# Fitting an antibody Fv to a gas vesicle protein

The binder covers a surface of short helices and loops on a gas vesicle protein from Streptomycetaceae. Leucine, isoleucine, valine, alanine and proline make up much of this patch, with arginines and acidic residues set among them. Nothing here has been assayed: the structures and every effect on binding are a model's predictions.

The target sequence: MESTTPYRVLVGTEDALAAGVAPIGAVRLLAQLPPGWRTVHRAPAAGLLELTGYAPSLAELRAEVTRALADPALRTWRLAEG

The starting Fv: VH: QVQLQESGPGLVKPSETLSLTCTVSGFSISRLILHWVRQAPGKGLEWLGVISGNGTPYYNTPFTSRLTISVDTSKNQFSLKLSSVTAADTAVYYCAREKSLPFDHWGQGTLVTVSS VL: EIVLTQSPDFQSVTPKEKVTITCRASQSVGSYLHWYQQKPDQSPKLLIKHATTLQSGIPSRFSGSGSGTDFTLTINSLEAEDAATYYCQQTYGSSITFGQGTKLEIK

Folding the sequences together gives this model.
């Protein structure tokens, strides 16, 4: 089933050098998400990645992002509260 | 099990577009992170860019105006196009899979010569 | 851009000796430093990941150490098959870079 409602999450890092890798980090994060989800992303500031996903719910988007962030390649990145 | 194979023309004329494919076998590319790297004869390794299986690319800064990396999931293939080539683009071109940051599988490489 | 400088550029070595190759980063890369071996006419092969972890299938005579800016690849008791060019790679920065390479030859 294709979702028509976009949900947004913010992923961030306090590691100053890792902040410069947000574009590669986006590629890595998106590769971990379910392939059927349409996604859009942008980097609103250094160390931040805003992900918009057409997931079934915000809770499911947050759950899949949390699972993806367990990858050692993304270890300095955190899903923001809220 | 995972195999990567580069293919494309071995000779490209200056000012034209170099076009390569990387064919993946042994699993689905939907969650794969693939890099392109080149190596001029007798020289070191140069990273060109990265793409995910969902088609999201990111390019090394010197190449952003000339490089396009894409994916065709129906063919289990990634593609590279480099426009306006010169002799400086003569190199062996590799595709490589990223796993937990390092590249754990590399294709055999394909030599592209840019010459009149 | 993070520049990786290897030393030496070239070394001629005797079998069974210990060999060390260094990689110095222009700024800290933490432990995001990896080592590859490339034999003539072959693609690179991953040896060491995350500075110190031996890749599966790689002989235990290879080891890596270091963090931050200074890293070392060590080959204990060199074998003839280890003649190759060795590259370090960092994956911390906004672009991925490799060292210039260290070529090992057998005396």
């Amino acid at each position: 089933m294709e979702s028509t409602t976009p949900y947004r999450v913010l992923v961030g890092t306090e590691d100053a050098l890792a902040a410069g890798v947000a574009p590669i980090g986006a590629v890595r994060l998106l590769a971990q998400l379910p392939p059927g989800w349409r996604t859009v992303h942008r980097a609103p500031a250094a160390g931040l990645l805003e992900l918009t996903g057409y997931a079934p719910s915000l809770a499911e988007l947050r759950a899949e992002v949390t699972r993806a962030l367990a990858d050692p390649a993304l270890r300095t990145w955190r899903l923001a509260e809220g | 099990q995972v195999q990567l194979q580069e293919s494309g023309p071995g000779l490209v004329k200056p000012s034209e577009t170099l076009s390569l494919t990387c064919t993946v076998s042994g699993f689905s590319i939907s969650r794969l992170i693939l890099h392109w790297v080149r190596q001029a004869p007798g020289k070191g390794l140069e990273w060109l860019g990265v793409i995910s299986g969902n088609g999201t690319p990111y390019y090394n800064t010197p190449f952003t105006s000339r490089l396009t990396i894409s994916v065709d999931t129906s063919k289990n293939q990634f593609s590279l196009k480099l426009s306006s080539v010169t002799a400086a683009d003569t190199a062996v071109y590799y595709c490589a899979r990223e796993k937990s940051l390092p590249f754990d599988h590399w294709g055999q490489g394909t030599l592209v010569t840019v010459s009149s | 851009e993070i520049v990786l400088t290897q030393s030496p550029d070239f070394q001629s070595v005797t079998p069974k000796e210990k060999v060390t190759i260094t990689c110095r980063a222009s700024q800290s890369v933490g432990s995001y430093l990896h080592w590859y071996q490339q034999k003539p006419d072959q693609s690179p092969k991953l040896l060491i990941k995350h500075a110190t972890t031996l890749q599966s299938g790689i002989p235990s005579r290879f080891s890596g150490s270091g963090s931050g800016t200074d890293f070392t690849l060590t080959i204990n008791s060199l074998e003839a098959e280890d003649a190759a060019t060795y590259y370090c790679q960092q994956t911390y920065g906004s672009s991925i870079t490799f060292g210039q390479g260290t070529k090992l030859e057998i005396k």

Binder residues are marked HC (heavy chain) or LC (light chain), and unmarked residues belong to the target. Numbering is sequential along each chain.

## 1. HC Y58L

The HC Y58L variant shows essentially unchanged predicted binding. The tyrosine, in CDR-H2, rests against P23 and I24, and leucine covers the same pair, with some reshuffling of contacts elsewhere. This nonpolar spot apparently does not need an aromatic ring. The starting design remains the running best.

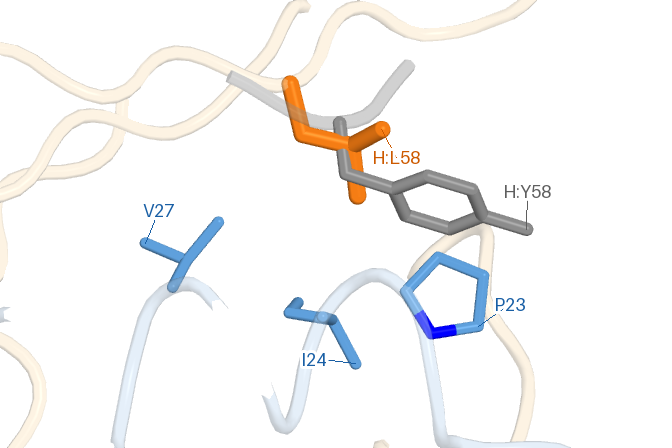
HC Y58L beside P23, I24 and V27, with the old side chain gray, the new one orange and target residues blue. Throughout, dashed lines are the polar contacts of just the one model drawn; the description keeps to bonds found in a majority of the models.

## 2. HC T56D/P57A

With HC T56D/P57A, the Fv is predicted to bind much as before. In CDR-H2, the aspartate lies against L30 as the threonine did, and the alanine, like the proline, only grazes V27. The new charge finds no partner, and neither change is kept.

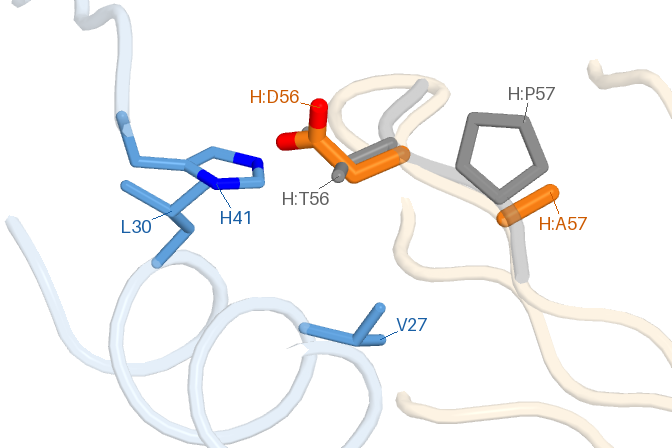
HC T56D/P57A near V27, L30 and H41.

## 3. HC Y58W/LC Y92F

As a result of HC Y58W/LC Y92F, predicted affinity falls. LC Y92, in CDR-L3, lies against D15 and L17 and hydrogen-bonds to D15, for which phenylalanine lacks the hydroxyl. Tryptophan adds bulk where HC Y58 meets P23 and I24. Either could be responsible, and the model cannot place this variant reliably enough to show new contacts. Both changes are dropped.

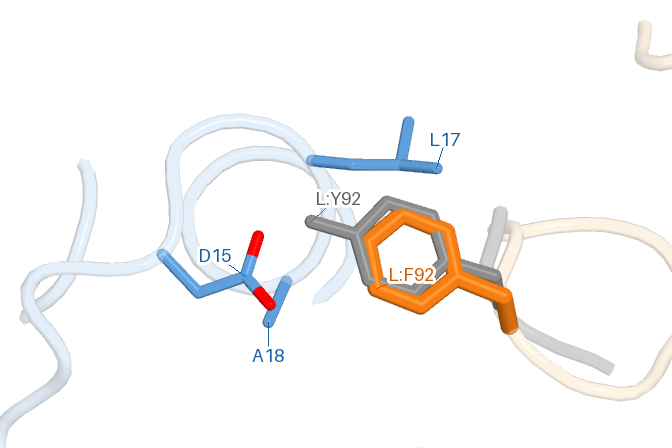
LC Y92F with D15, L17 and A18.

## 4. LC G30R

LC G30R is expected to leave binding about as it is. The glycine in CDR-L1 has no persistent contact with the target, whereas arginine reaches D15 and forms a salt bridge. That new contact brings no clear benefit in this setting, so the starting design stands.

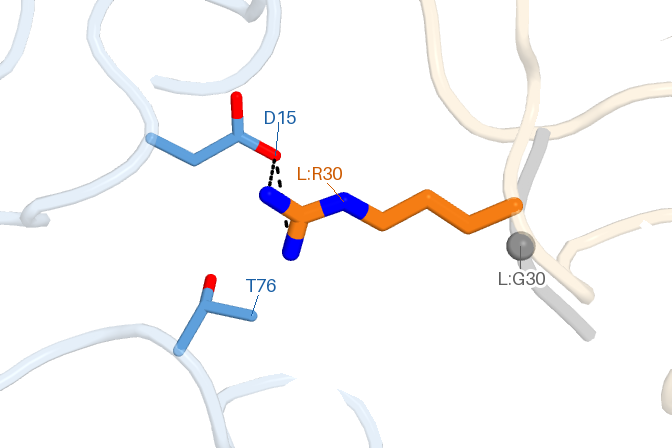
LC G30R with D15 and T76.

## 5. HC N54D/E98M

The HC N54D/E98M variant shows far poorer predicted binding. HC N54, in CDR-H2, hydrogen-bonds to the L30 backbone, while HC E98, in CDR-H3, lies along R28 and forms a salt bridge with it. Aspartate lacks the amide's hydrogen-bond donor, and methionine has no charge. Both losses could matter, but the modelled complex is too uncertain to separate them. Neither change is kept.

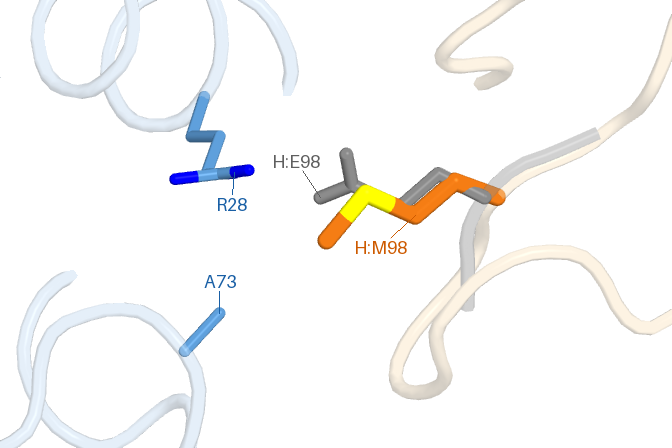
HC E98M, laid onto the earlier design's pose, beside R28 and A73.

## 6. HC E98W

Carrying HC E98W alone, the Fv is predicted to bind much less readily. No dependable arrangement of the complex emerges. The likely trouble is that a bulky, neutral indole cannot replace a carboxylate as the partner of R28, and it may crowd the site too. The glutamate stays.

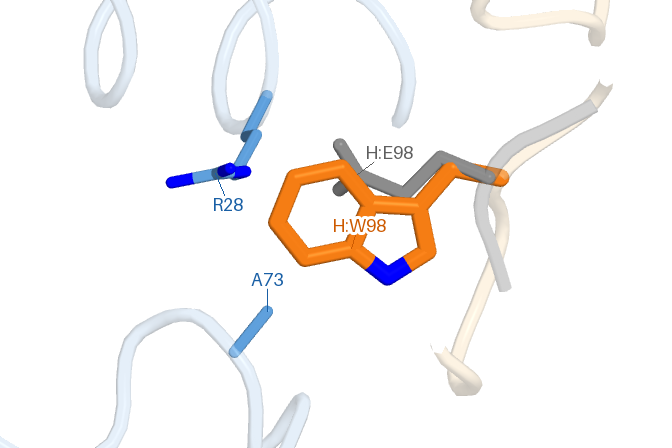
HC E98W, laid onto the earlier design's pose, beside R28 and A73.

## 7. HC N54W/LC S31Q

As a result of HC N54W/LC S31Q, much of the predicted affinity is lost. Both original residues are small and polar: HC N54 bonds to the L30 backbone, and LC S31, in CDR-L1, to R75. Larger side chains may not fit those short-range bonds, though the variant's placement is unresolved and neither change is tested alone. Both are discarded.

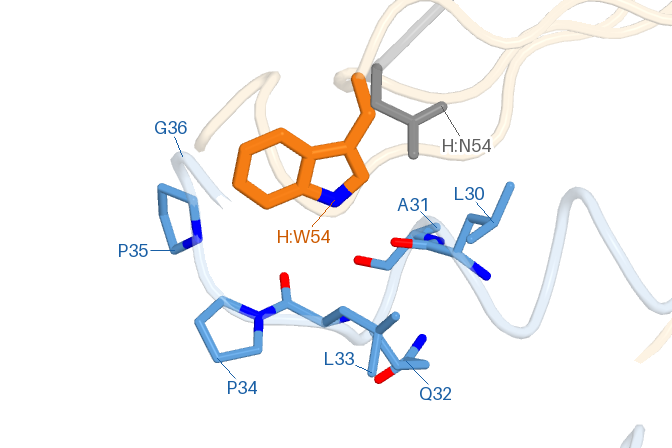
HC N54W beside the target stretch from L30 to G36.

## 8. HC I33L/S52R

HC I33L/S52R is expected to weaken binding severely. HC I33, in CDR-H1, sits against R28 and A31, and HC S52, in CDR-H2, also meets A31. Leucine shifts the branching, and arginine puts a long, charged chain where serine approaches a helix. Crowding is plausible, but there is no trustworthy structure to confirm it. The running best is unchanged.

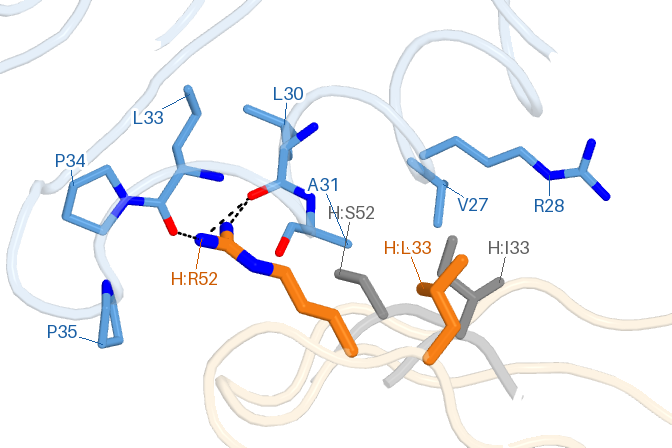
HC I33L/S52R with nearby V27, R28, L30 and A31.

## 9. HC S52L

The HC S52L variant shows far poorer binding in the model. Again the Fv finds no well-defined position, but this time a change at HC S52 is enough by itself. Even a hydrophobic replacement fails opposite the nonpolar A31, which suggests that space is the constraint. Serine is retained.

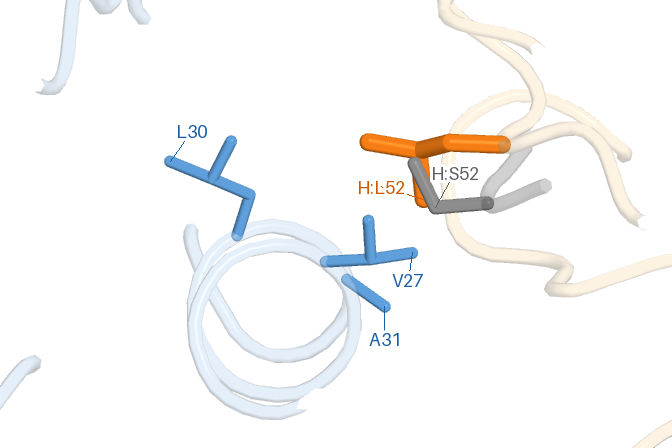
HC S52L with V27, L30 and A31.

## 10. HC Y58H/LC Y92R

With HC Y58H/LC Y92R, the Fv is predicted to bind more readily. Histidine keeps the I24 contact and trades packing against P23 for a hydrogen bond to the A22 backbone. Arginine stays against L17 and replaces the hydrogen bond to D15 with a salt bridge, a natural match for an acid beside a leucine. HC V50 also takes over from HC W47 against I24. Either change could supply the gain, and both enter the running best.

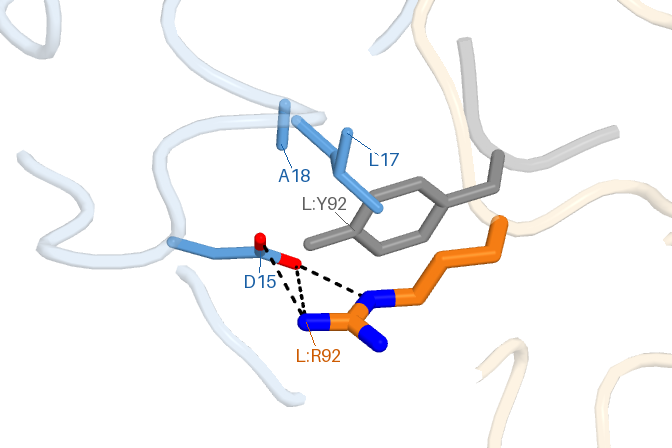
LC Y92R with D15, L17 and A18.

## 11. LC G30R

As a result of LC G30R on this new background, predicted affinity rises. Where glycine had no lasting contact, arginine again pairs with D15. Elsewhere, HC S100 gains a hydrogen bond to D71, and LC Y32 loses its bond to R75. The same salt bridge brought no clear gain in trial 4, so it cannot be the whole explanation; the benefit seems to depend on one or both changes from trial 10. LC R30 is carried forward.

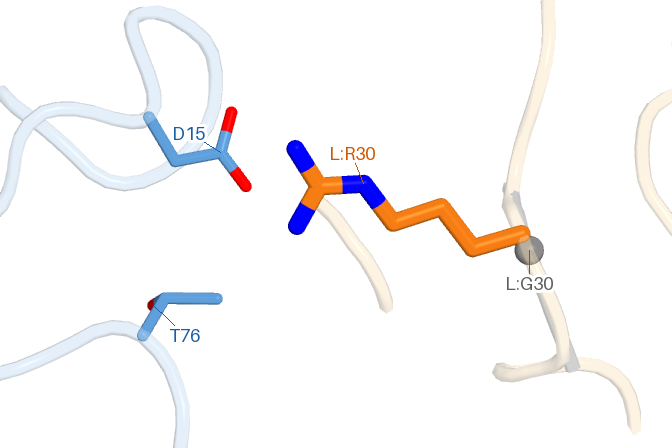
LC G30R near D15 and T76.

## 12. LC S94N

LC S94N is expected to improve binding greatly. The serine, in CDR-L3, makes a main-chain hydrogen bond with L17, bonds to the A18 backbone and touches I24. Asparagine preserves the main-chain pairing, bonds to the backbone of L17, A18, A19 and I24, and nestles against A18 and P23. Its amide can both donate and accept, which probably suits this run of exposed peptide groups.

Meanwhile, HC W47 returns to I24, and LC R30 moves its salt bridge to E14 while resting against D15. This variant becomes the running best.

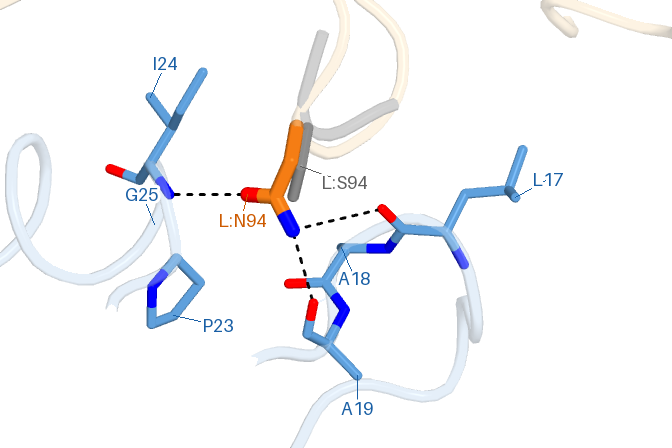
LC S94N among L17, A18, A19, P23, I24 and G25.

## 13. LC Y32Q

The LC Y32Q variant shows poorer predicted binding. The CDR-L1 tyrosine lies against R75, whereas glutamine holds no consistent contact. LC R30 also switches its salt bridge from E14 back to D15. A broad aromatic face probably supports the target's arginine better than a flexible amide does, and tyrosine stays.

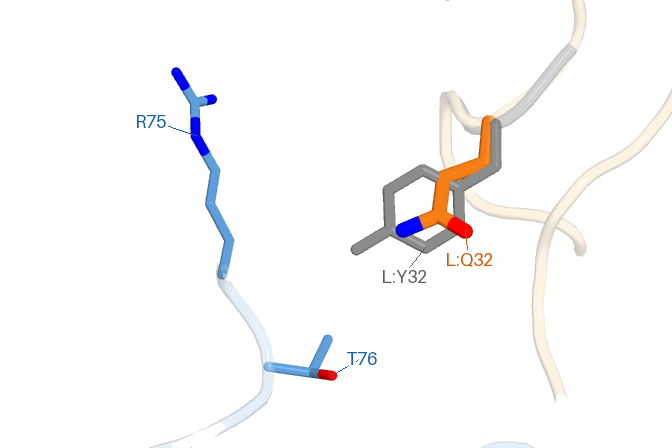
LC Y32Q with R75 and T76.

## 14. LC N94D

Carrying LC N94D, the Fv is predicted to bind less readily. Aspartate keeps the main-chain pairing with L17, the bond to I24 and the packing against A18 and P23, and it adds a bond to the G20 backbone. However, the side-chain bonds to L17, A18 and A19 disappear, as do the LC R30 contacts with E14 and D15. Since the shape hardly differs, the missing donor or the added charge is the likely cause. Asparagine is retained.

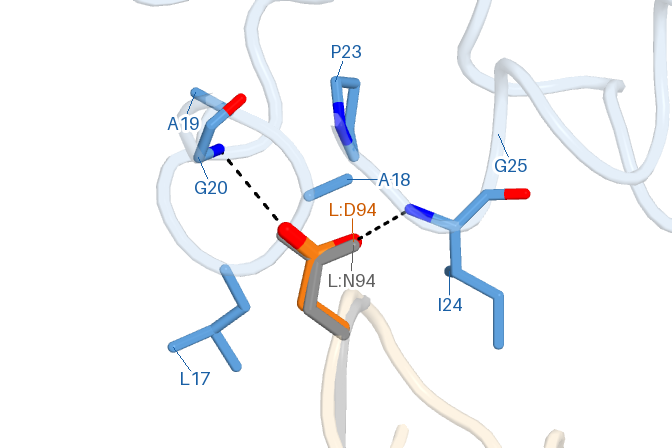
LC N94D among L17, A18, A19, G20, P23 and I24.

## 15. LC R30G

As a result of the reversion LC R30G, predicted affinity drops. Glycine gives up the salt bridge to E14 and the contact with D15, and a restored hydrogen bond from LC Y32 to R75 apparently does not compensate. This supports a contribution from the arginine in the present background, and it stays.

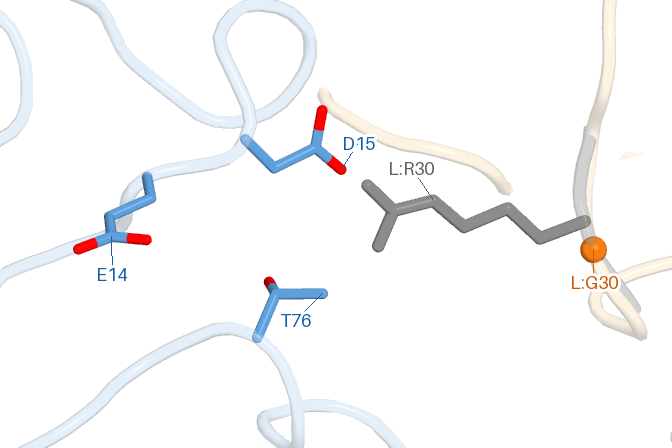
LC R30G with E14, D15 and T76.

## 16. HC E98D

HC E98D is expected to weaken binding. Aspartate still forms the salt bridge with R28 but no longer lies along it, while LC S31 picks up a hydrogen bond to R75. Charge alone therefore seems insufficient, and glutamate's extra methylene probably gives the closer fit. The change is not kept.

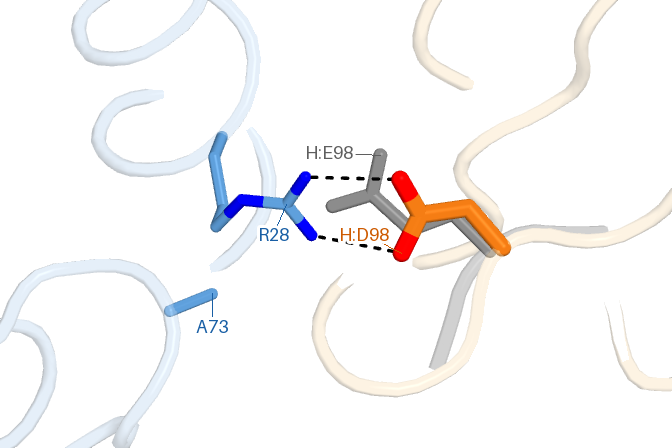
HC E98D with R28 and A73.

## What this target wants from a binder

The best design overall comes from trial 12. It carries HC Y58H and LC G30R/Y92R/S94N, and it is predicted to bind far better than the start, through a confidently modelled interface.

Its sequence: VH: QVQLQESGPGLVKPSETLSLTCTVSGFSISRLILHWVRQAPGKGLEWLGVISGNGTPHYNTPFTSRLTISVDTSKNQFSLKLSSVTAADTAVYYCAREKSLPFDHWGQGTLVTVSS VL: EIVLTQSPDFQSVTPKEKVTITCRASQSVRSYLHWYQQKPDQSPKLLIKHATTLQSGIPSRFSGSGSGTDFTLTINSLEAEDAATYYCQQTRGNSITFGQGTKLEIK

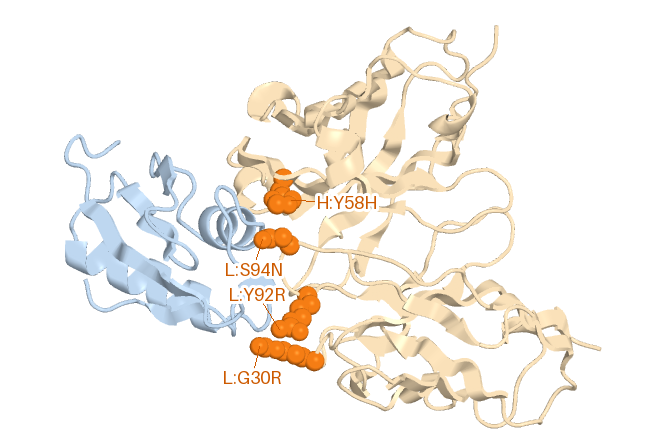
The whole final complex, with the target pale blue, the binder pale orange and side chains that differ from the start as orange spheres.

On the light chain, the predictions favor an amide at LC 94 to engage the target backbone around L17 to I24, and an aromatic ring at LC 32 against R75. They also favor arginines at LC 30 and LC 92 facing the acidic E14 and D15, with two qualifications: LC R30 helps only after HC Y58H/LC Y92R is in place, and the effect of LC R92 is never separated from that of HC H58.

On the heavy chain, they favor glutamate at HC 98, with both the charge and the length to fit R28, and a small side chain at HC 52 against A31. HC I33, W47, V50 and L101 supply nonpolar contacts, and HC 58 accommodates tyrosine, leucine or histidine beside I24. HC N54 is prudent to keep for its bond to the L30 backbone, although its replacements are only tested alongside other changes.

The predictions argue against bulk at HC 52, a large neutral residue or a shorter acid at HC 98, glutamine at LC 32 and a carboxylate at LC 94.